Student: The target is a bacterial glyoxalase/bleomycin resistance protein/dioxygenase.

Target sequence: MGWMDLTVKDAESVRDFYKDVVGWSATGLDMGGYEDFVMMPPGGGDTPAGGICHARGKNADVPPGWMIYITVADLEQSLERVTAMGGKLRGTIRGSATTGRFCFIEDPSGTVCGLYQSGSD

Starting nanobody, numbered sequentially: QVQLQESGGGLVQAGGSLRLSCAASGSISSNSAMGWYRQAPGKQREFVAISYVPRHDVAGSVKGRFTISRDNAKNTVYLQMNSLEPEDTAVYYCNVYTGSSQYWGQGTQVTVSA

Predicted complex (target, then binder):
């Protein structure tokens, strides 16, 4: 598992919710006129807990709910297996071969997650 | 501690291209966010592009002309700038977020002549 994030309409309000409820701290990423947030667990360290992001720009249609991104070796091969095993692709493949590609899927239970293939130069 | 070294700036005629590089030294993970920002004289710094796992984005004003890419083996982020316009003249800054800290480069000047 490589990453998780939450994409919402008002990321500042939700950031504050998780700061209070679970004790996370936040670092803002400047997205050009707004910020998305990298959340850090209590107790220090350099490993983020996850992201709290705005549903804006290219992220406007990211599915709701905590999104876990699972790293795969070959995204197309994994998508073939998703279909064969009773899941489905939700939306399109995003990103690029150089920065990494990802997409959203539904498993047979209807649960949504992300698949991510790391980029190469 | 993370140190950032930008390169690739310079003077170019309108319509030309430049490729900016930003190499990060020190301990960063592939999950670190790396991005590009620019500041023209008398203006506020503005967002250009960002790459963070799994997402990336570019500013609307440069969409289709600028592309961000990343070489994780070298801890380096690139900005390919095509079809440059005089309005793109600015100091371009590299930025890295490591989860707990944010680092900025010194900046590299890009000047686009008419």
């Amino acid at each position: 598992m490589g990453w998780m994030d939450l994409t919402v309409k008002d990321a500042e309000s939700v950031r504050d919710f998780y700061k209070d409820v679970v004790g996370w701290s936040a670092t803002g990423l400047d997205m050009g006129g707004y910020e998305d947030f990298v959340m850090m667990p209590p107790g220090g360290g350099d490993t983020p807990a996850g992201g709290i992001c705005h549903a804006r720009g290219k992220n406007a249609d990211v599915p709701p709910g905590w999104m876990i991104y699972i790293t795969v070796a070959d995204l197309e091969q994994s998508l073939e297996r998703v279909t064969a095993m009773g899941g489905k692709l939700r939306g399109t493949i995003r990103g690029s071969a150089t920065t990494g590609r990802f997409c959203f899927i539904e498993d047979p239970s209807g649960t949504v997650c992300g698949l991510y293939q790391s980029g190469s130069d | 501690q993370v140190q950032l070294q930008e390169s690739g700036g310079g003077l170019v005629q309108a319509g030309g291209s430049l490729r900016l590089s930003c190499a990060a030294s020190g301990s960063i993970s592939s999950n670190s966010a790396m991005g590009w920002y620019r500041q023209a004289p008398g203006k506020q710094r503005e967002f250009v592009a960002i790459s963070y796992v799994p997402r990336h984005d570019v500013a609307g004003s440069v969409k289709g002309r600028f592309t961000i890419s990343r070489d994780n083996a070298k801890n380096t982020v690139y900005l390919q700038m095509n079809s440059l316009e005089p309005e793109d003249t600015a100091v371009y800054y590299c930025n890295v977020y490591t989860g707990s800290s944010q680092y900025w480069g010194q900046g590299t000047q890009v000047t686009v002549s008419a």

Tutor: Every structure and binding effect here is a computer prediction, not a measurement.

Student: What comes of glutamine in place of Ser51 and glutamate in place of Tyr52, in the binder's CDR2?

Tutor: The mutant scores below the starting sequence, which remains the working design. Neither has a reliable predicted pose, so contacts cannot say why.

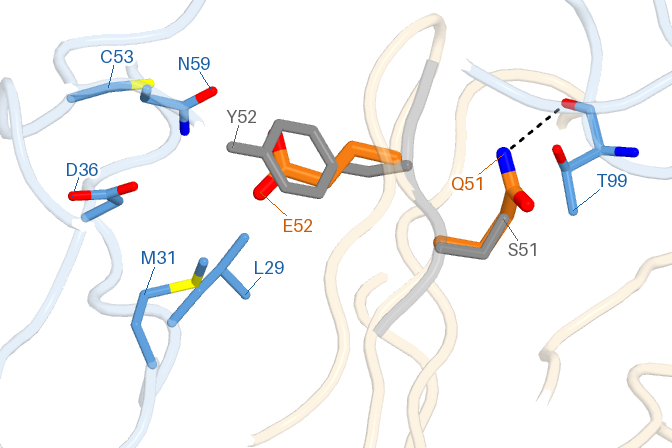
Gln51 and Glu52 near target Leu29, Asp36 and Cys53, with old side chains gray, new ones orange and target residues blue. These views use one predicted model apiece and draw its polar contacts as dashes; the text counts only contacts that most of the models share.

Student: And asparagine in place of Arg55 in CDR2, with tryptophan in place of Tyr97 in CDR3?

Tutor: The predicted effect is neutral. The placement stays uncertain, and neither mutation is kept.

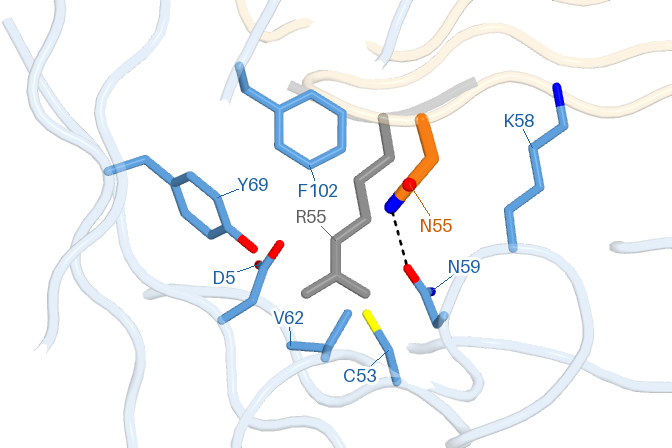
Asparagine in place of Arg55, with target Asp5, Asn59 and Tyr69.

Student: What about tryptophan in place of Tyr52?

Tutor: It is predicted to bind far better and becomes the working design. A well-defined pose appears, with Trp52 against target Trp3, Leu29, Val38, Gly51 and Cys53. The broad indole ring probably covers this largely nonpolar patch well enough to anchor the binder.

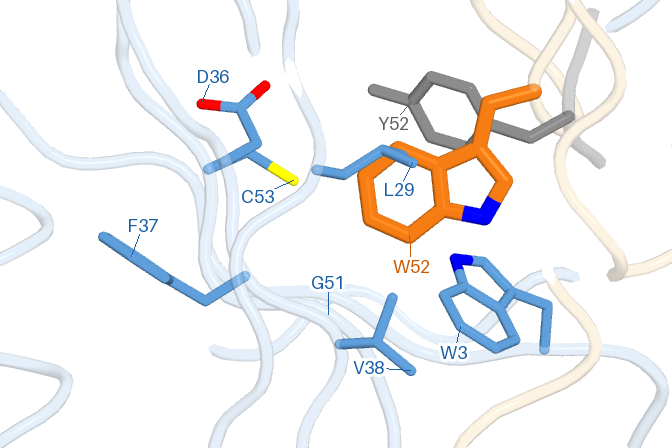
Tryptophan in place of Tyr52, with target Trp3, Leu29, Val38 and Cys53.

Student: Suppose we put tyrosine in place of Trp52 and lysine in place of Arg55.

Tutor: That scores far below the working design, and the pose becomes uncertain again. Besides Trp52's packing, we give up Arg55's salt bridge to target Asp5 and its hydrogen bonds to Thr7, Asn59 and Tyr69. Lysine keeps the charge but lacks arginine's spread of donors. Either mutation could be responsible.

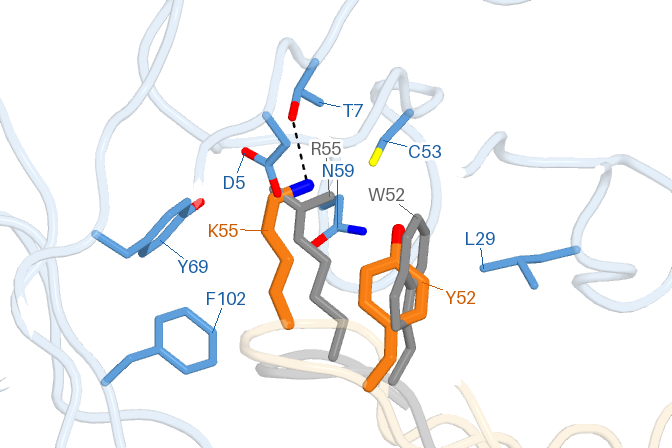
Lys55 and Tyr52, with target Asp5, Thr7, Leu29 and Asn59.

Student: How does phenylalanine in place of Tyr97 fare?

Tutor: It underperforms in silico, so tyrosine stays. Both rings touch target Thr27 and Leu29, and phenylalanine adds Val38, while binder Arg19 gains a salt bridge to target Asp121. These contacts do not explain the decline.

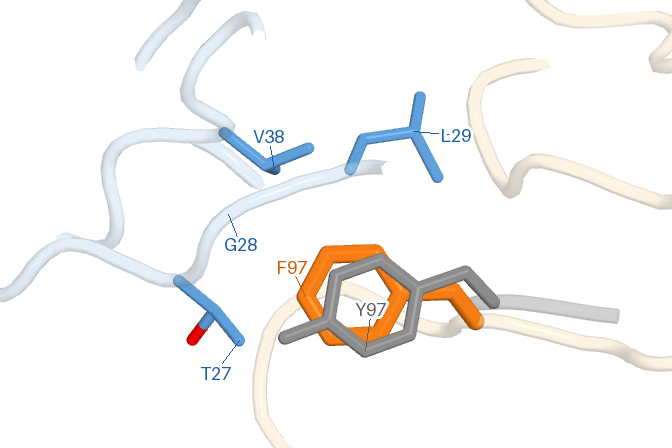
Phenylalanine in place of Tyr97, with target Thr27, Leu29 and Val38.

Student: And methionine in place of Asn31 in CDR1, with aspartate in place of Val53 in CDR2?

Tutor: The predicted effect is negative. Asn31 hydrogen-bonds to the backbone of target Gly2 and touches Trp3, whereas methionine finds no lasting partner. Asp53 gains a hydrogen bond to target Tyr116, but putting a charge against that ring may be costly. Binder Arg55 also loses contacts.

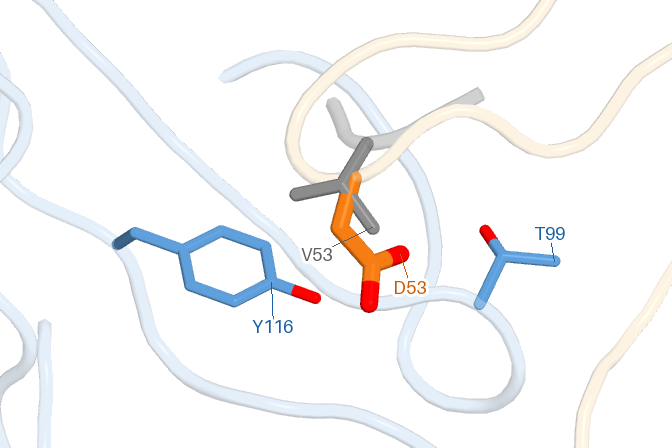
Aspartate in place of Val53, with target Thr99 and Tyr116.

Student: What about isoleucine in place of Pro54 in CDR2 and phenylalanine in place of Gln102 in CDR3?

Tutor: This mutant outperforms the working design in silico, and both mutations carry forward. Ile54 keeps proline's contacts with target Tyr69 and Phe102, though not Tyr116. The binder's own Phe102 rests on target Thr27 and Leu29, where glutamine had no stable contact. That added nonpolar cover may help, though the credit cannot be divided.

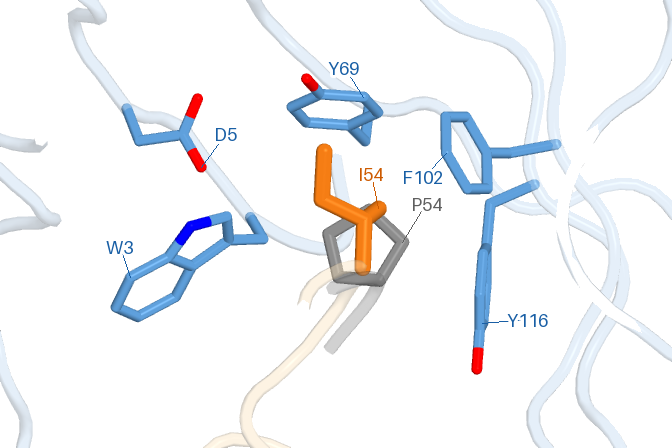
Isoleucine in place of Pro54, with target Tyr69, Phe102 and Tyr116.

Student: And isoleucine in place of Tyr97?

Tutor: It scores level with the working design, which keeps tyrosine. Tyr97 now hydrogen-bonds to target Thr27 and touches Leu29 and Val38; isoleucine retains only Leu29. The backbone of binder Gly99 picks up a hydrogen bond to Thr27, perhaps compensating.

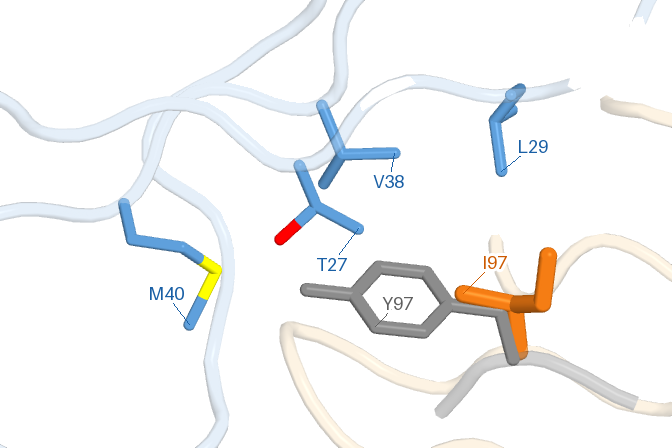
Isoleucine in place of Tyr97, with target Thr27, Leu29 and Val38.

Student: What happens with glutamate in place of Trp52 and arginine in place of Ile54?

Tutor: The mutant is predicted to bind far worse. It adopts a different pose, in which Glu52 keeps only target Trp3 from tryptophan's patch and sits near the like-charged Asp5. Arg54 forms a salt bridge with Asp5 but approaches the target's positive Arg94. Lost packing and repulsion plausibly outweigh the new bonds.

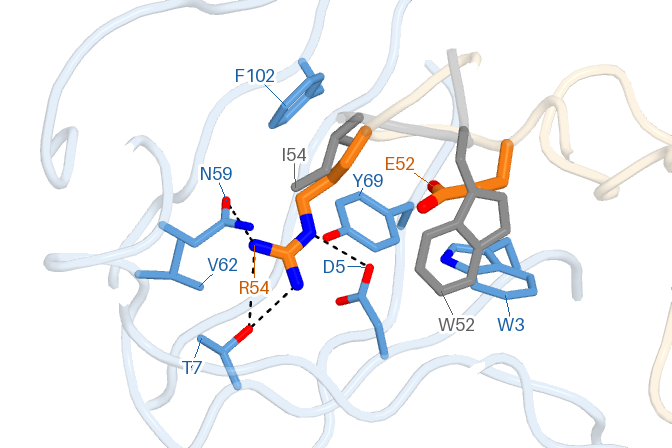
Arg54 and Glu52, with target Trp3, Asp5 and Tyr69.

Student: How about phenylalanine in place of Val53, with glycine in place of Ser100 in CDR3?

Tutor: The predicted effect is positive, and the working design takes both. Valine touched only target Trp3, while Phe53 reaches Trp3, Tyr69 and Tyr116, and binder Ile54 regains Tyr116. Gly100 merely grazes target Asp46, which serine lay against. The fuller aromatic packing is the likelier cause, though neither mutation appears alone.

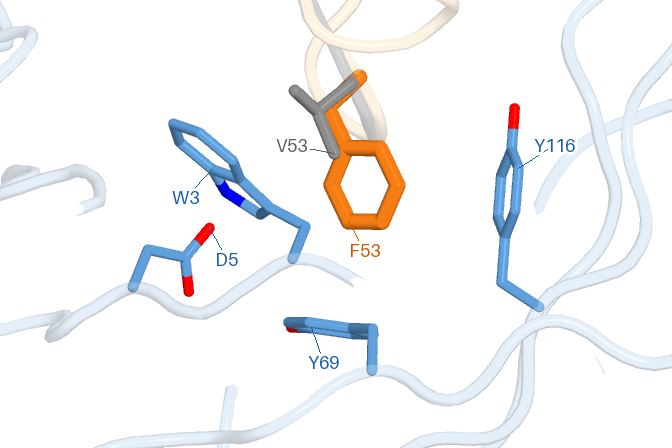
Phenylalanine in place of Val53, with target Trp3, Tyr69 and Tyr116.

Student: And leucine in place of Phe53, with arginine in place of the binder's Phe102?

Tutor: That underperforms in silico. Leucine meets the same target rings, but binder Ile54 loses Tyr116. Arg102 trades packing on target Thr27 and Leu29 for a hydrogen bond to Gly28's backbone, possibly a poor exchange for nonpolar cover.

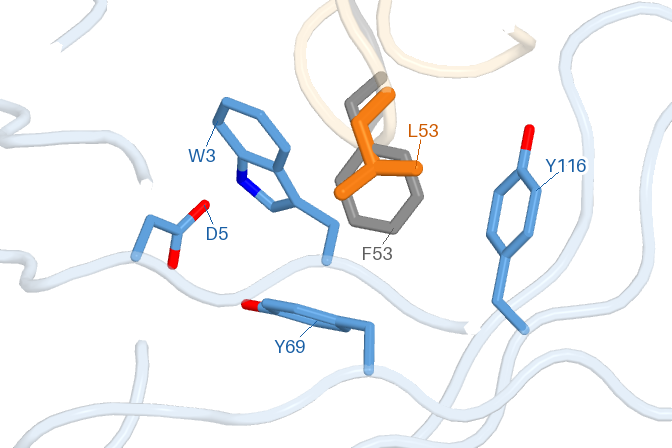
Leucine in place of Phe53, with target Trp3, Tyr69 and Tyr116.

Student: What of proline in place of Gly99 and methionine in place of Phe102, both in CDR3?

Tutor: The pair scores below the working design. Proline settles against target Met40, Asp46 and Pro48, where glycine only brushed Asp46. But Met102 fails to hold Thr27 and Leu29, and proline may also constrain the loop.

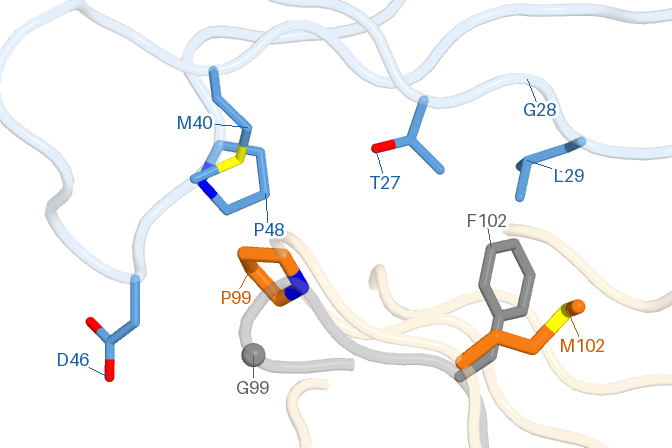
Pro99 and Met102, with target Thr27, Leu29, Met40 and Asp46.

Student: Suppose we use tyrosine in place of Trp52 and proline in place of Ile54.

Tutor: It is predicted to bind worse. Tyr52 hydrogen-bonds to target Asp36 and Asn59 but leaves Trp3, Phe37, Val38 and Gly51, and binder Arg19 loses its salt bridge. Proline touches the same residues as isoleucine, so suspicion falls on position 52, consistent with tryptophan's earlier advantage.

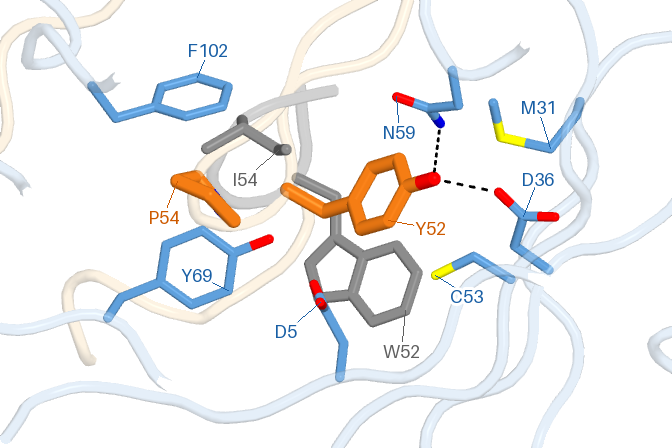
Tyr52 and Pro54, with target Asp36, Asn59 and Tyr69.

Student: And phenylalanine in place of Ile54, with methionine in place of the binder's Phe102?

Tutor: The predicted effect is negative. Phe54 keeps target Tyr69 and Phe102 but swaps Tyr116 for Val62. Met102 again has no lasting contact, so the ring at 54 need not be the cause.

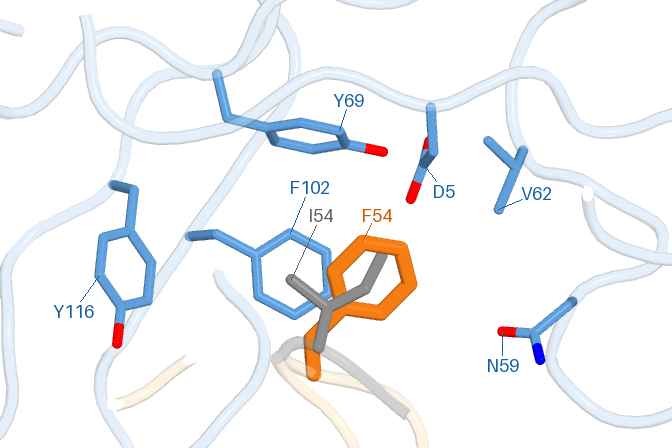
Phenylalanine in place of Ile54, with target Val62, Tyr69 and Phe102.

Student: How do leucine in place of Phe53 and threonine in place of Ile54 fare?

Tutor: They score below the working design. Leu53 now touches only target Trp3, and the smaller, more polar Thr54 keeps Tyr69 and Phe102 but loses Tyr116. The pair seems to underfill this aromatic surface.

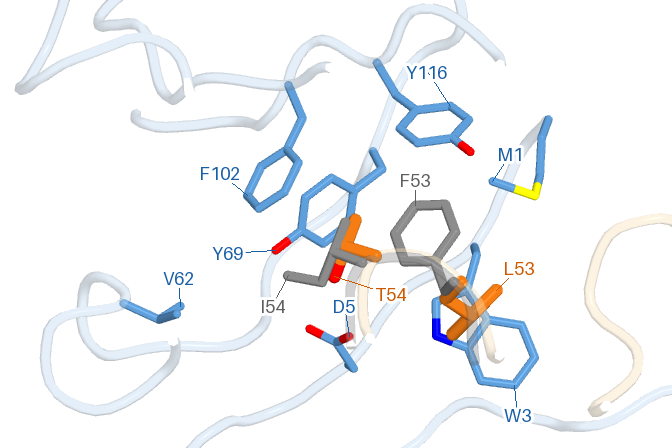
Thr54 and Leu53, with target Trp3, Tyr69 and Tyr116.

Student: And valine in place of Phe53, with proline in place of Ile54?

Tutor: This mutant underperforms in silico by a wide margin. Valine retains only target Trp3, and proline keeps Phe102 and Tyr116, so neither reaches Tyr69. Binder Arg19 and Tyr78 also lose target Asp121. Thinner packing here may loosen the wider interface.

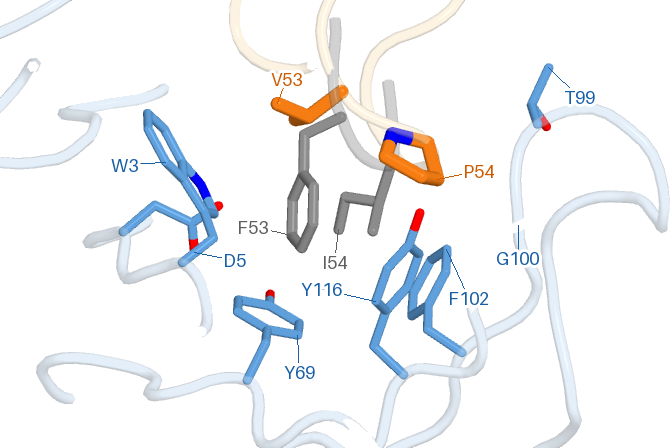
Pro54 and Val53, with target Trp3, Tyr69 and Tyr116.

Student: Which design is best overall?

Tutor: The one with Trp52, Phe53, Ile54, Gly100 and Phe102. It is predicted to bind far better than the start, with a confidently modelled interface.

Its sequence: QVQLQESGGGLVQAGGSLRLSCAASGSISSNSAMGWYRQAPGKQREFVAISWFIRHDVAGSVKGRFTISRDNAKNTVYLQMNSLEPEDTAVYYCNVYTGGSFYWGQGTQVTVSA

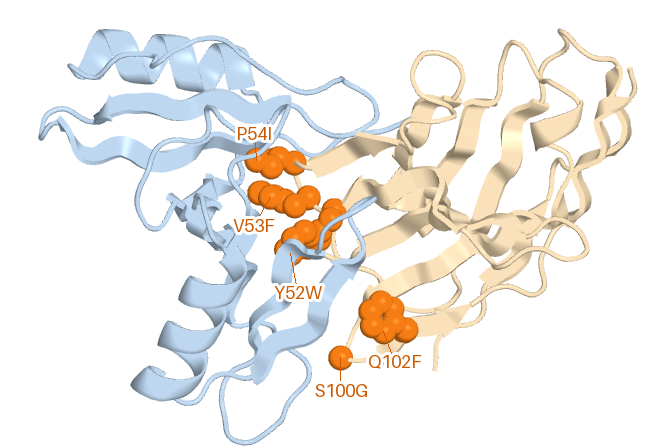
The whole final complex, target pale blue and binder pale orange, with side chains that differ from the start as orange spheres.

Student: So what does this target want from a binder?

Tutor: The predictions favor a bulky, nonpolar stretch of CDR2 against the target's strands. Tryptophan at 52, covering target Trp3, Leu29 and Val38, has the clearest support. Phenylalanine at 53 and isoleucine at 54 fit the surface formed by target Trp3, Tyr69, Phe102 and Tyr116. Arg55 supplies a positive partner for target Asp5, though it is never changed alone.

In CDR3, they favor phenylalanine at 102 over target Thr27 and Leu29, with tyrosine or isoleucine at 97. The binder's framework contributes too, with Tyr37 and Phe47 on target Asp30 and Arg19 paired with Asp121.

They disfavor phenylalanine at 97 and, on evidence from paired mutations, charges at 52 to 54, smaller side chains at 52 and 53, and methionine or arginine at 102. New hydrogen bonds do not appear to repay lost nonpolar packing at these positions.